# Mutating a minibinder against a bS18 alanine N-acetyltransferase

The binder covers a mixed surface on the [ribosomal protein bS18]-alanine N-acetyltransferase of an unclassified Nitrospirota bacterium. Strands and loops of the target present aliphatic side chains and aromatic rings there, interspersed with lysines and acidic residues.

Target sequence: MPEILIREMQVSDIPDVLQIEHMSFTTPWSKDAFLNEIHKLYSFTKVAVLGDNIIGYICINHIMDEGHILNLAVHPDFRRQGIATKLVEDVLNGFKEIDCRHLYLEVRVSNLEAKKFYERLGFRVMGTKKDYYTYPIEDAVIMMRGL

Starting binder, 66 residues: MEIRDVFLDWIKIGDRVKVELEFEIYDPETGELSTETEEEDLTIDEFEELLKELKKKYKIFFRPPQ

Structure prediction before any mutation:
């Protein structure tokens, strides 16, 4: 069986990334948002690849001692196979090479699956932010883990 | 009036960083939230200094524009 490869996201990946993004979120990122993240100072953008197929991705900004997971998705047909874990673990290993001490993220309060997923990876709830999300309007849970 | 949270995004253009700041402003007399947006065009060193100053005072959120 082909192994799952984690590598840097490239501009040529964006069409496949957008397809997954649109299947995954009610407020999907634009093409330009992904382009900006690929070229952004202080970011990590990675894809998970099976054979020639993009099956997941993660986008992160990092500033000083903090990292922020901005986007994480896995193609619906490949979920529950540890791919999101592999993506997060790849980023955590990269943060050991820079002086990042904390990793933050937000999830919808209704997204109990994501909350459980991040808790299994050592994230803790740090608070909430009212009306953080739109379409529909919803509070966020703010989560953090140390490195 | 008080600033509560700051939303931050940026793009690198050559040796400069174009920064977008969105300040969430709370009016304790009315209980209303409003926003004010500023754009800055900074060197990398100025950008890093801005981040240090903002982090001292505010909770910073990072999300790209949709």
């Amino acid at each position: 069986m082909p192994e799952i490869l984690i590598r840097e996201m490239q501009v040529s990946d964006i069409p496949d990334v957008l397809q997954i993004e649109h299947m995954s979120f009610t407020t999907p990122w634009s093409k330009d948002a992904f382009l900006n993240e690929i070229h952004k100072l202080y970011s990590f953008t990675k894809v998970a690849v099976l054979g020639d197929n993009i099956i997941g991705y993660i986008c992160i900004n990092h500033i000083m001692d903090e990292g922020h997971i901005l986007n994480l998705a896995v193609h619906p047909d490949f979920r529950r196979q540890g791919i999101a874990t592999k993506l997060v673990e790849d980023v955590l290993n990269g943060f050991k090479e820079i002086d990042c001490r904390h990793l933050y993220l937000e999830v919808r309060v209704s997204n109990l699956e994501a909350k459980k997923f991040y808790e299994r990876l050592g994230f803790r709830v740090m608070g909430t932010k009212k009306d953080y999300y739109t379409y529909p309007i919803e509070d966020a849970v703010i989560m953090m883990r140390g490195l | 009036m008080e600033i509560r949270d700051v939303f931050l995004d940026w793009i690198k253009i050559g040796d400069r960083v174009k920064v977008e700041l969105e300040f969430e402003i709370y009016d304790p007399e009315t209980g209303e939230l409003s926003t004010e947006t500023e754009e800055e065009d900074l060197t990398i060193d100025e950008f890093e200094e801005l981040l240090k100053e903002l982090k001292k005072k505010y909770k910073i959120f990072f999300r790209p524009p949709q």

The structures and binding effects described here, however plausible, are computed and not measured. Each variant is made from the best design so far, the incumbent, and compared with it.

## K55H + F61Q

The binder's Lys55, in its helix, rests against the target's Met64 and Glu66 and forms salt bridges with Asp65 and Glu66. Binder Phe61, in strand 4, packs against the target's Lys129, Tyr132 and Ile142.

The predicted interface for K55H + F61Q is worse than the incumbent's, and no reliable pose emerges. Histidine is shorter than lysine and mostly neutral, while glutamine lacks a ring, so either loss could matter. The starting design stays.

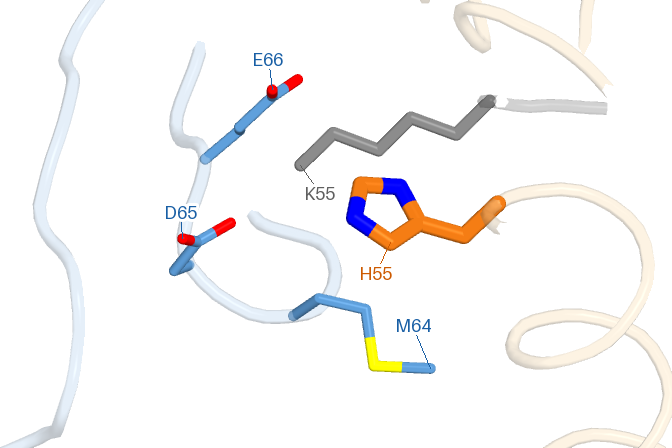
K55H beside target Met64, Asp65 and Glu66, with the old side chain gray, the new one orange and target residues blue. Throughout, dashed lines are the polar contacts of just the one model drawn; the text goes by what most predictions agree on, which may be fewer bonds.

## P64K

Pro64, in the binder's terminal loop, lies against the target's Trp29.

In the P64K variant, predicted recognition of the target is about the same. The lysine only grazes the target's Trp29, Leu70, Glu106, Tyr132 and Tyr133, perhaps trading one firm contact for several light ones. It is not adopted.

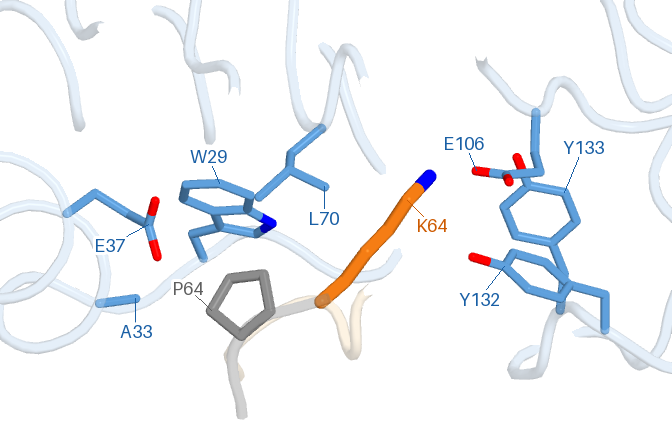
P64K with target residues including Trp29, Leu70, Glu106 and Tyr132.

## K59T + R63I

Binder Lys59, in strand 4, has no lasting contact with the target, and Arg63, in the following loop, just brushes the target's Tyr132.

With K59T + R63I, the binder's modelled grip tightens, and both mutations are carried forward. Neither new residue touches the target consistently, so the contacts do not explain the gain.

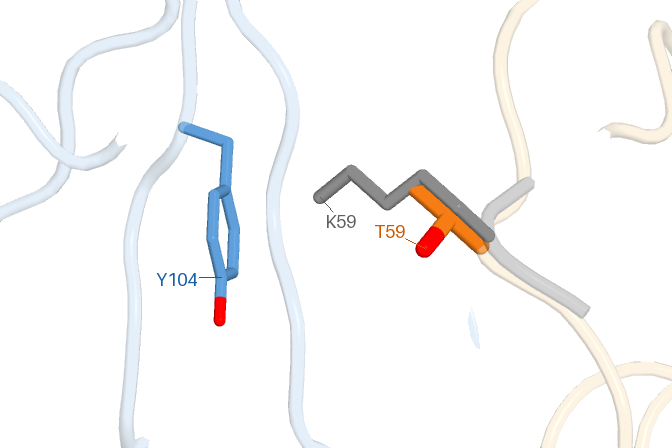
K59T with target Tyr104.

## E48D

Glu48, in the binder's helix, hydrogen-bonds to the target's Tyr42 and packs against it.

On this prediction, E48D makes binding much stronger, and it joins the incumbent. Aspartate keeps the hydrogen bond with one methylene fewer. Binder Phe47 now also packs against target Leu41, and binder Leu51 against Tyr42, suggesting that the shorter acid lets the helix settle more snugly.

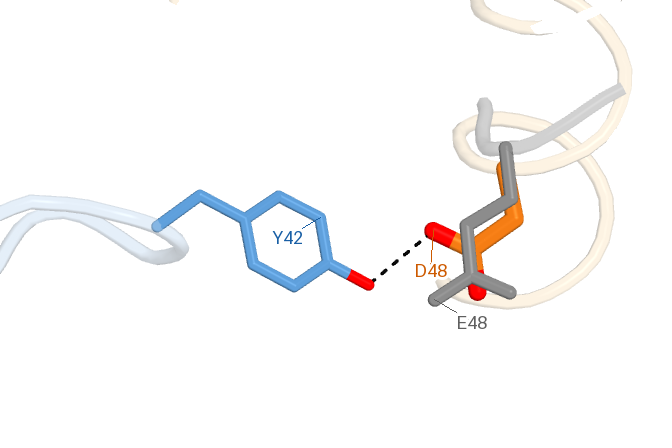
E48D beside target Tyr42.

## E24Q + L51V

Glu24, in binder strand 2, forms a salt bridge with the target's Lys129. Leu51, in the helix, contacts the target's Tyr42 and Ile63.

Relative to the incumbent, predicted affinity falls sharply, and the pair is dropped. Gln24 offers Lys129 only a neutral hydrogen bond. Val51 touches Ile63 and Met64 but loses Tyr42, while binder Phe47 shifts from target Leu41 to Ile63 and binder Lys55 stops packing against Glu66. Both the lost charge and the rearranged packing may contribute.

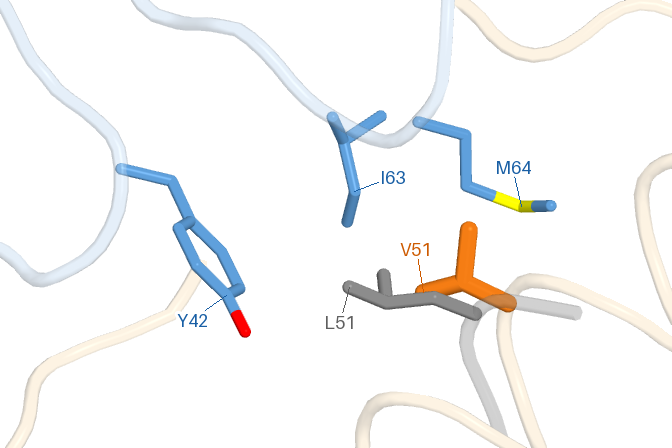
L51V with target Tyr42, Ile63 and Met64.

## F7G + F47I

Phe7, in binder strand 1, lies against the target's Lys129 and Tyr132. Phe47, in the helix, covers the target's Leu41 and Tyr42.

The expected effect on affinity is strongly detrimental, so the incumbent stands. The variant has no dependable pose. Removing rings from two separate patches probably costs much nonpolar contact, and glycine may also destabilize the strand.

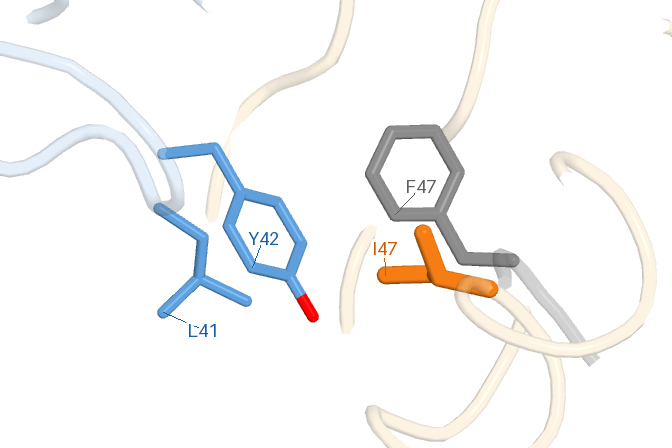
F47I beside target Leu41 and Tyr42.

## W10F + L51E

Trp10, in binder strand 1, packs against the target's Lys40, Asn61 and Ile63 and hydrogen-bonds to the backbone of Leu41. Binder Leu51 sits on the target's Tyr42 and Ile63.

The predicted interface is far worse than the incumbent's, and the variant is set aside without a convincing pose. Phenylalanine lacks the indole's hydrogen-bond donor, and glutamate brings charge to a nonpolar patch. Either could be responsible.

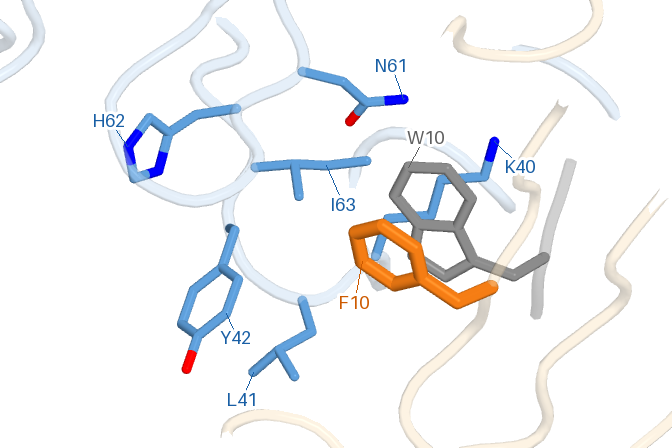
W10F with target residues including Lys40, Leu41, Asn61 and Ile63.

## F7G + K55N

Binder Phe7 contacts the target's Lys129 and Tyr132. Binder Lys55 lies along the target's Met64 and Glu66, pairing its charge with the latter.

Modelled recognition of the target is much poorer, and neither mutation is kept. Gly7 makes no persistent contact, and Asn55 retains only Met64. The lost ring and salt bridge are both plausible causes, but their shares cannot be separated.

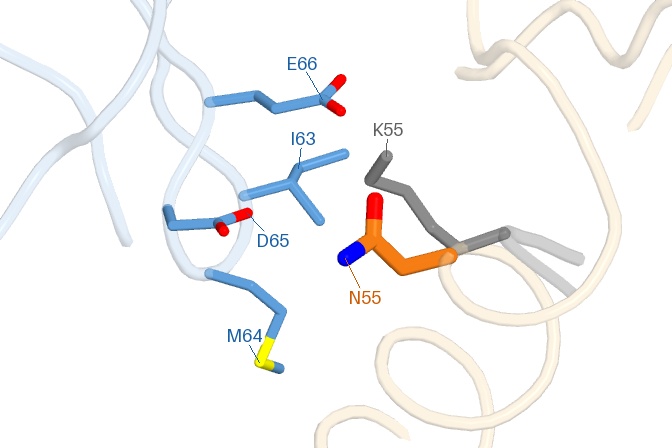
K55N with target Ile63, Met64, Asp65 and Glu66.

## I44L

Ile44, in the binder's helix, packs against the target's Leu41.

The binder's predicted grip loosens with I44L, so isoleucine stays. Leu44 only skims the target's Leu41 and Tyr42. As the two side chains are isomers, shape probably matters here beyond hydrophobicity alone.

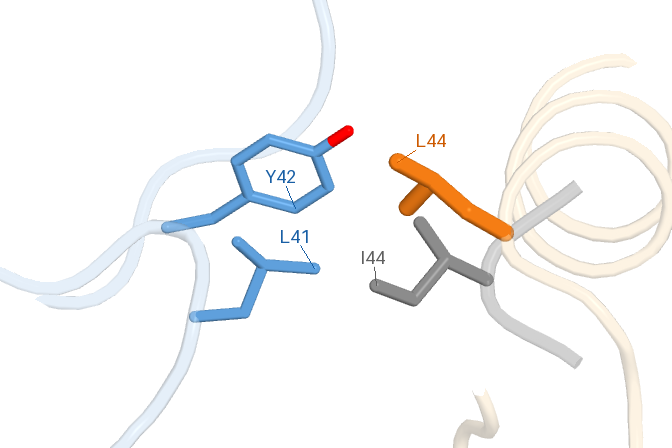
I44L beside target Leu41 and Tyr42.

## L8I + D9Q

In binder strand 1, Leu8 lightly touches the target's Ile63. Asp9 forms a salt bridge with the target's Lys40, although it also sits near the like-charged Glu37.

On this prediction, L8I + D9Q makes binding much weaker, and the incumbent remains. No trustworthy pose is found. Glutamine removes the possible repulsion but also the salt bridge, while isoleucine's branching may disturb local packing.

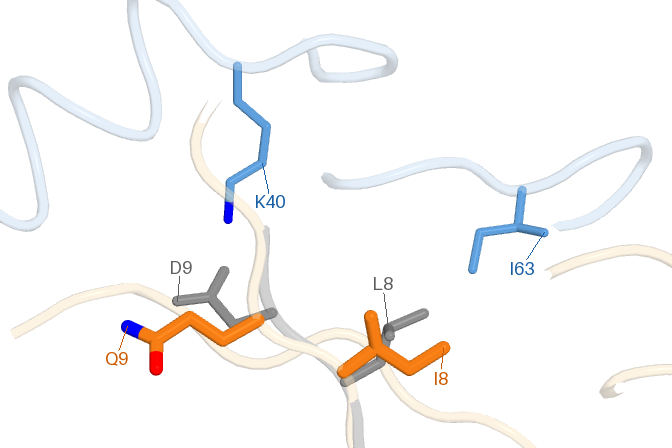
L8I and D9Q with target Lys40 and Ile63, the variant laid onto the earlier design's pose.

## I44Y + F62R

Binder Ile44 touches the target's Leu41. Phe62, in binder strand 4, nestles among the target's Asn61, Ile63, His68 and Leu70.

Predicted affinity drops far below the incumbent's, and the pair is discarded. Tyr44 still meets Leu41. Arg62 gains a salt bridge to target Glu37 and a hydrogen bond to Asn61, but leaves Ile63 and His68 and approaches the positive Lys40. Binder Phe47 and Leu51 also lose target Leu41 and Tyr42, respectively. The new polar contacts apparently cannot repay the lost packing.

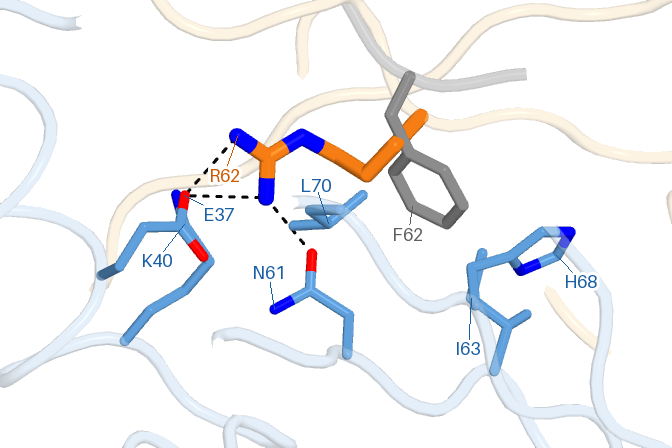
F62R with target Glu37, Lys40, Asn61, Ile63, His68 and Leu70.

## L8R + F61L

Binder Leu8 sits at the edge of the target's Ile63, while binder Phe61 packs against the target's Lys129 and Ile142.

The expected effect on affinity is severely detrimental, and nothing is carried forward. The binder's placement becomes uncertain. Leucine may not replace a flat ring, or arginine may be poorly accommodated beside a nonpolar residue.

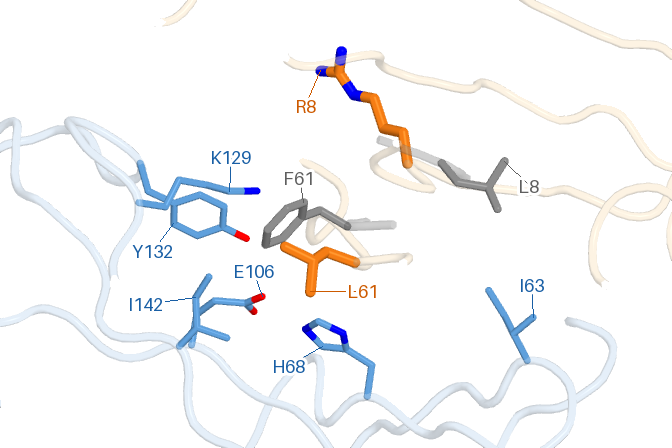
F61L and L8R with target residues including Ile63, Lys129, Tyr132 and Ile142.

## D9N

Binder Asp9 pairs with the target's Lys40, close to the target's Glu37.

The predicted interface for D9N is worse than the incumbent's, so aspartate stays. Asn9 hydrogen-bonds to Lys40 but cannot form a salt bridge. Because size hardly changes, this single mutation suggests that attraction to Lys40 outweighs repulsion from Glu37, consistent with the result for L8I + D9Q.

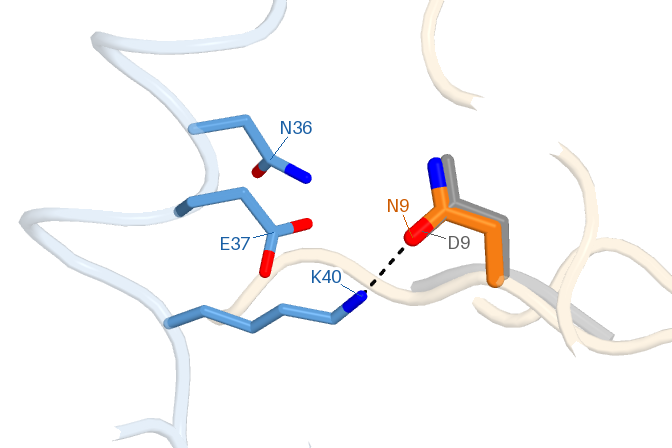
D9N with target Asn36, Glu37 and Lys40.

## E24R + L51R

Binder Glu24 pairs with the target's Lys129, and binder Leu51 rests on the target's Tyr42 and Ile63.

Predicted recognition is far poorer, and the incumbent holds. The variant finds no well-defined pose. One arginine would face a positive lysine and the other would crowd a nonpolar patch, so both are plausible liabilities.

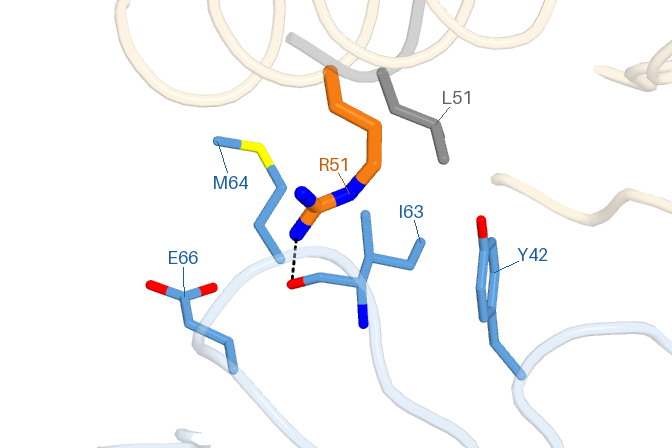
L51R with target Tyr42, Ile63, Met64 and Glu66.

## D48E + F61Q

Binder Asp48 hydrogen-bonds to the target's Tyr42, and binder Phe61 contacts the target's Lys129 and Ile142.

The modelled grip loosens greatly, and the pair is not retained. No credible pose results. D48E undoes an earlier predicted gain, and glutamine at 61 may add to the cost. Each variant lacking Phe61 fares worse, though always with a second mutation present.

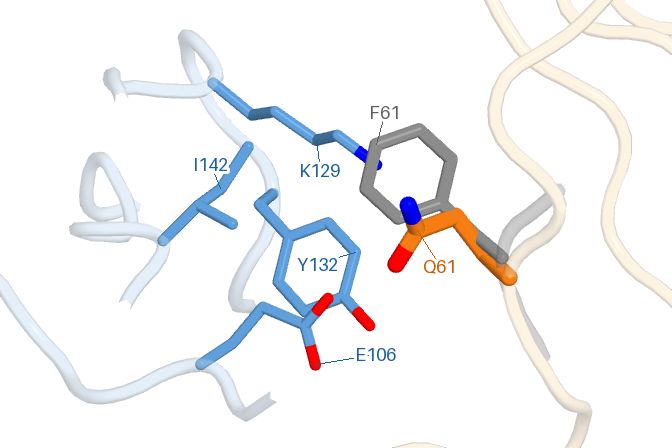
F61Q with target Glu106, Lys129, Tyr132 and Ile142.

## K56D + P65A

Lys56, in the binder's helix, makes no sustained target contact. Pro65, in the terminal loop, packs against the target's Trp29 and Ala33.

On this prediction, K56D + P65A makes binding stronger, and both mutations enter the incumbent. Asp56 also lacks steady contacts, but the tail rearranges. Binder Ala65 meets target Leu70, and binder Pro64 packs against Trp29. Binder Gln66 gives up a hydrogen bond to target Ser30, gaining one to Glu21 and packing against Phe25. Removing proline's constraint may permit this fit, although Asp56 could also contribute.

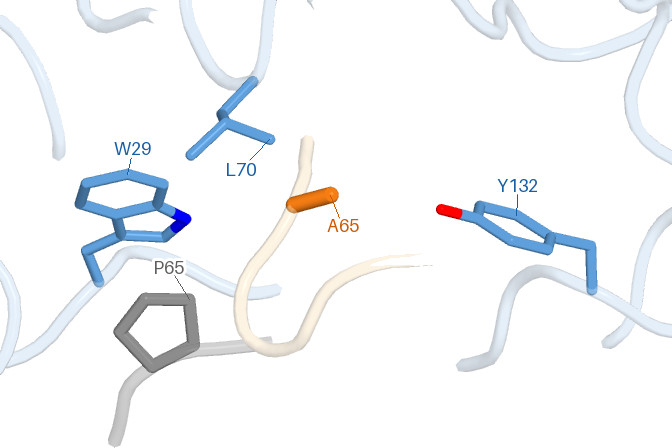
P65A with target Trp29, Leu70 and Tyr132, the old binder laid onto the new pose.

## Q66L

The binder's last residue, Gln66, packs against the target's Phe25, Trp29 and Asn71. Its side chain hydrogen-bonds to target Glu21 and the Thr27 backbone, and its own backbone bonds to the Leu70 backbone and to Tyr133.

Predicted affinity is much lower than the incumbent's, so glutamine stays. Leu66 makes only a backbone hydrogen bond to target Ser30. Binder Pro64 loses Trp29, and Ala65 moves from Leu70 to Trp29 and Ala33. Without the side-chain amide, the tail seems to lose its anchor.

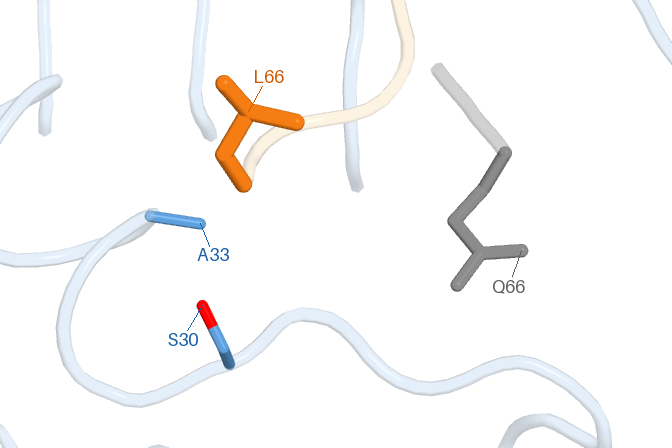
Q66L with target Ser30 and Ala33, the old binder laid onto the new pose.

## Q66Y

Binder Gln66 sits among the target's Phe25, Trp29 and Asn71, with hydrogen bonds to Glu21, Thr27, Leu70 and Tyr133.

The expected effect of Q66Y on affinity is detrimental, and it is not adopted. Tyr66 packs only against target Thr27, while binder Pro64 and Ala65 again lose Trp29 and Leu70, respectively. Like leucine, tyrosine appears unable to reproduce the fit of a slim amide that both donates and accepts hydrogen bonds.

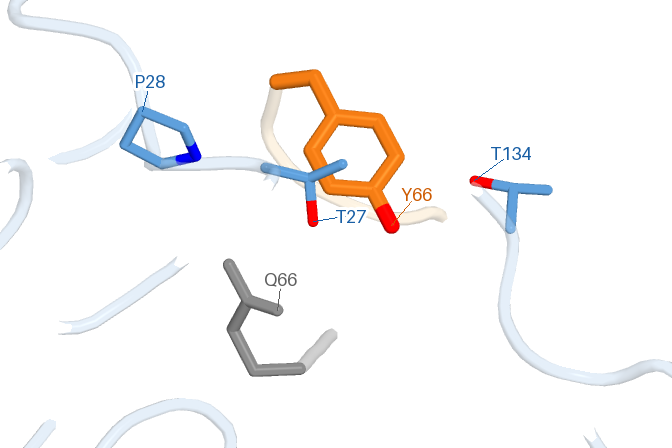
Q66Y with target Thr27, Pro28 and Thr134, the old binder laid onto the new pose.

## The final design

The best design carries E48D + K56D + K59T + R63I + P65A. Its predicted binding is far better than that of the starting binder, and its interface is modelled with confidence.

Final sequence: MEIRDVFLDWIKIGDRVKVELEFEIYDPETGELSTETEEEDLTIDEFDELLKELKDKYTIFFIPAQ

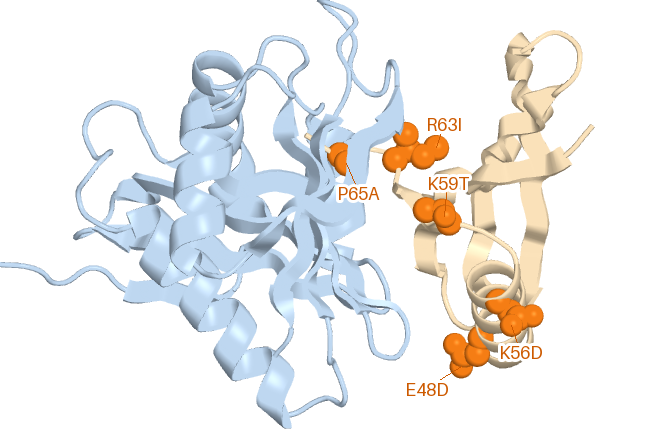
The final complex, with the target pale blue, the binder pale orange and side chains that differ from the start as orange spheres.

## What this target wants from a binder

The predictions favor a short acid at binder position 48, bonded to target Tyr42, with Ile44, Phe47 and Leu51 covering the target's Leu41, Tyr42 and Ile63. They also favor glutamine at binder position 66, reaching target Glu21 and Thr27, and an acid at position 9, facing target Lys40. Single mutations support the choices at 9, 44, 48 and 66.

Paired mutations suggest, less directly, keeping the binder's aromatic residues: Phe7 and Phe61 at the target's Lys129 and Tyr132, Trp10 at Lys40 and Asn61, and Phe62 at Ile63, His68 and Leu70. The same caution applies to binder Glu24 opposite target Lys129, binder Lys55 opposite target Asp65 and Glu66, and the flexibility of alanine at position 65. Position 64 tolerates lysine, and the contacts leave the roles of 56, 59 and 63 unresolved.

On these predictions, a design should avoid stripping rings from the interface, placing charges on its nonpolar patches, neutralizing or reversing its salt bridges, and replacing the terminal glutamine with a hydrophobic or bulky side chain.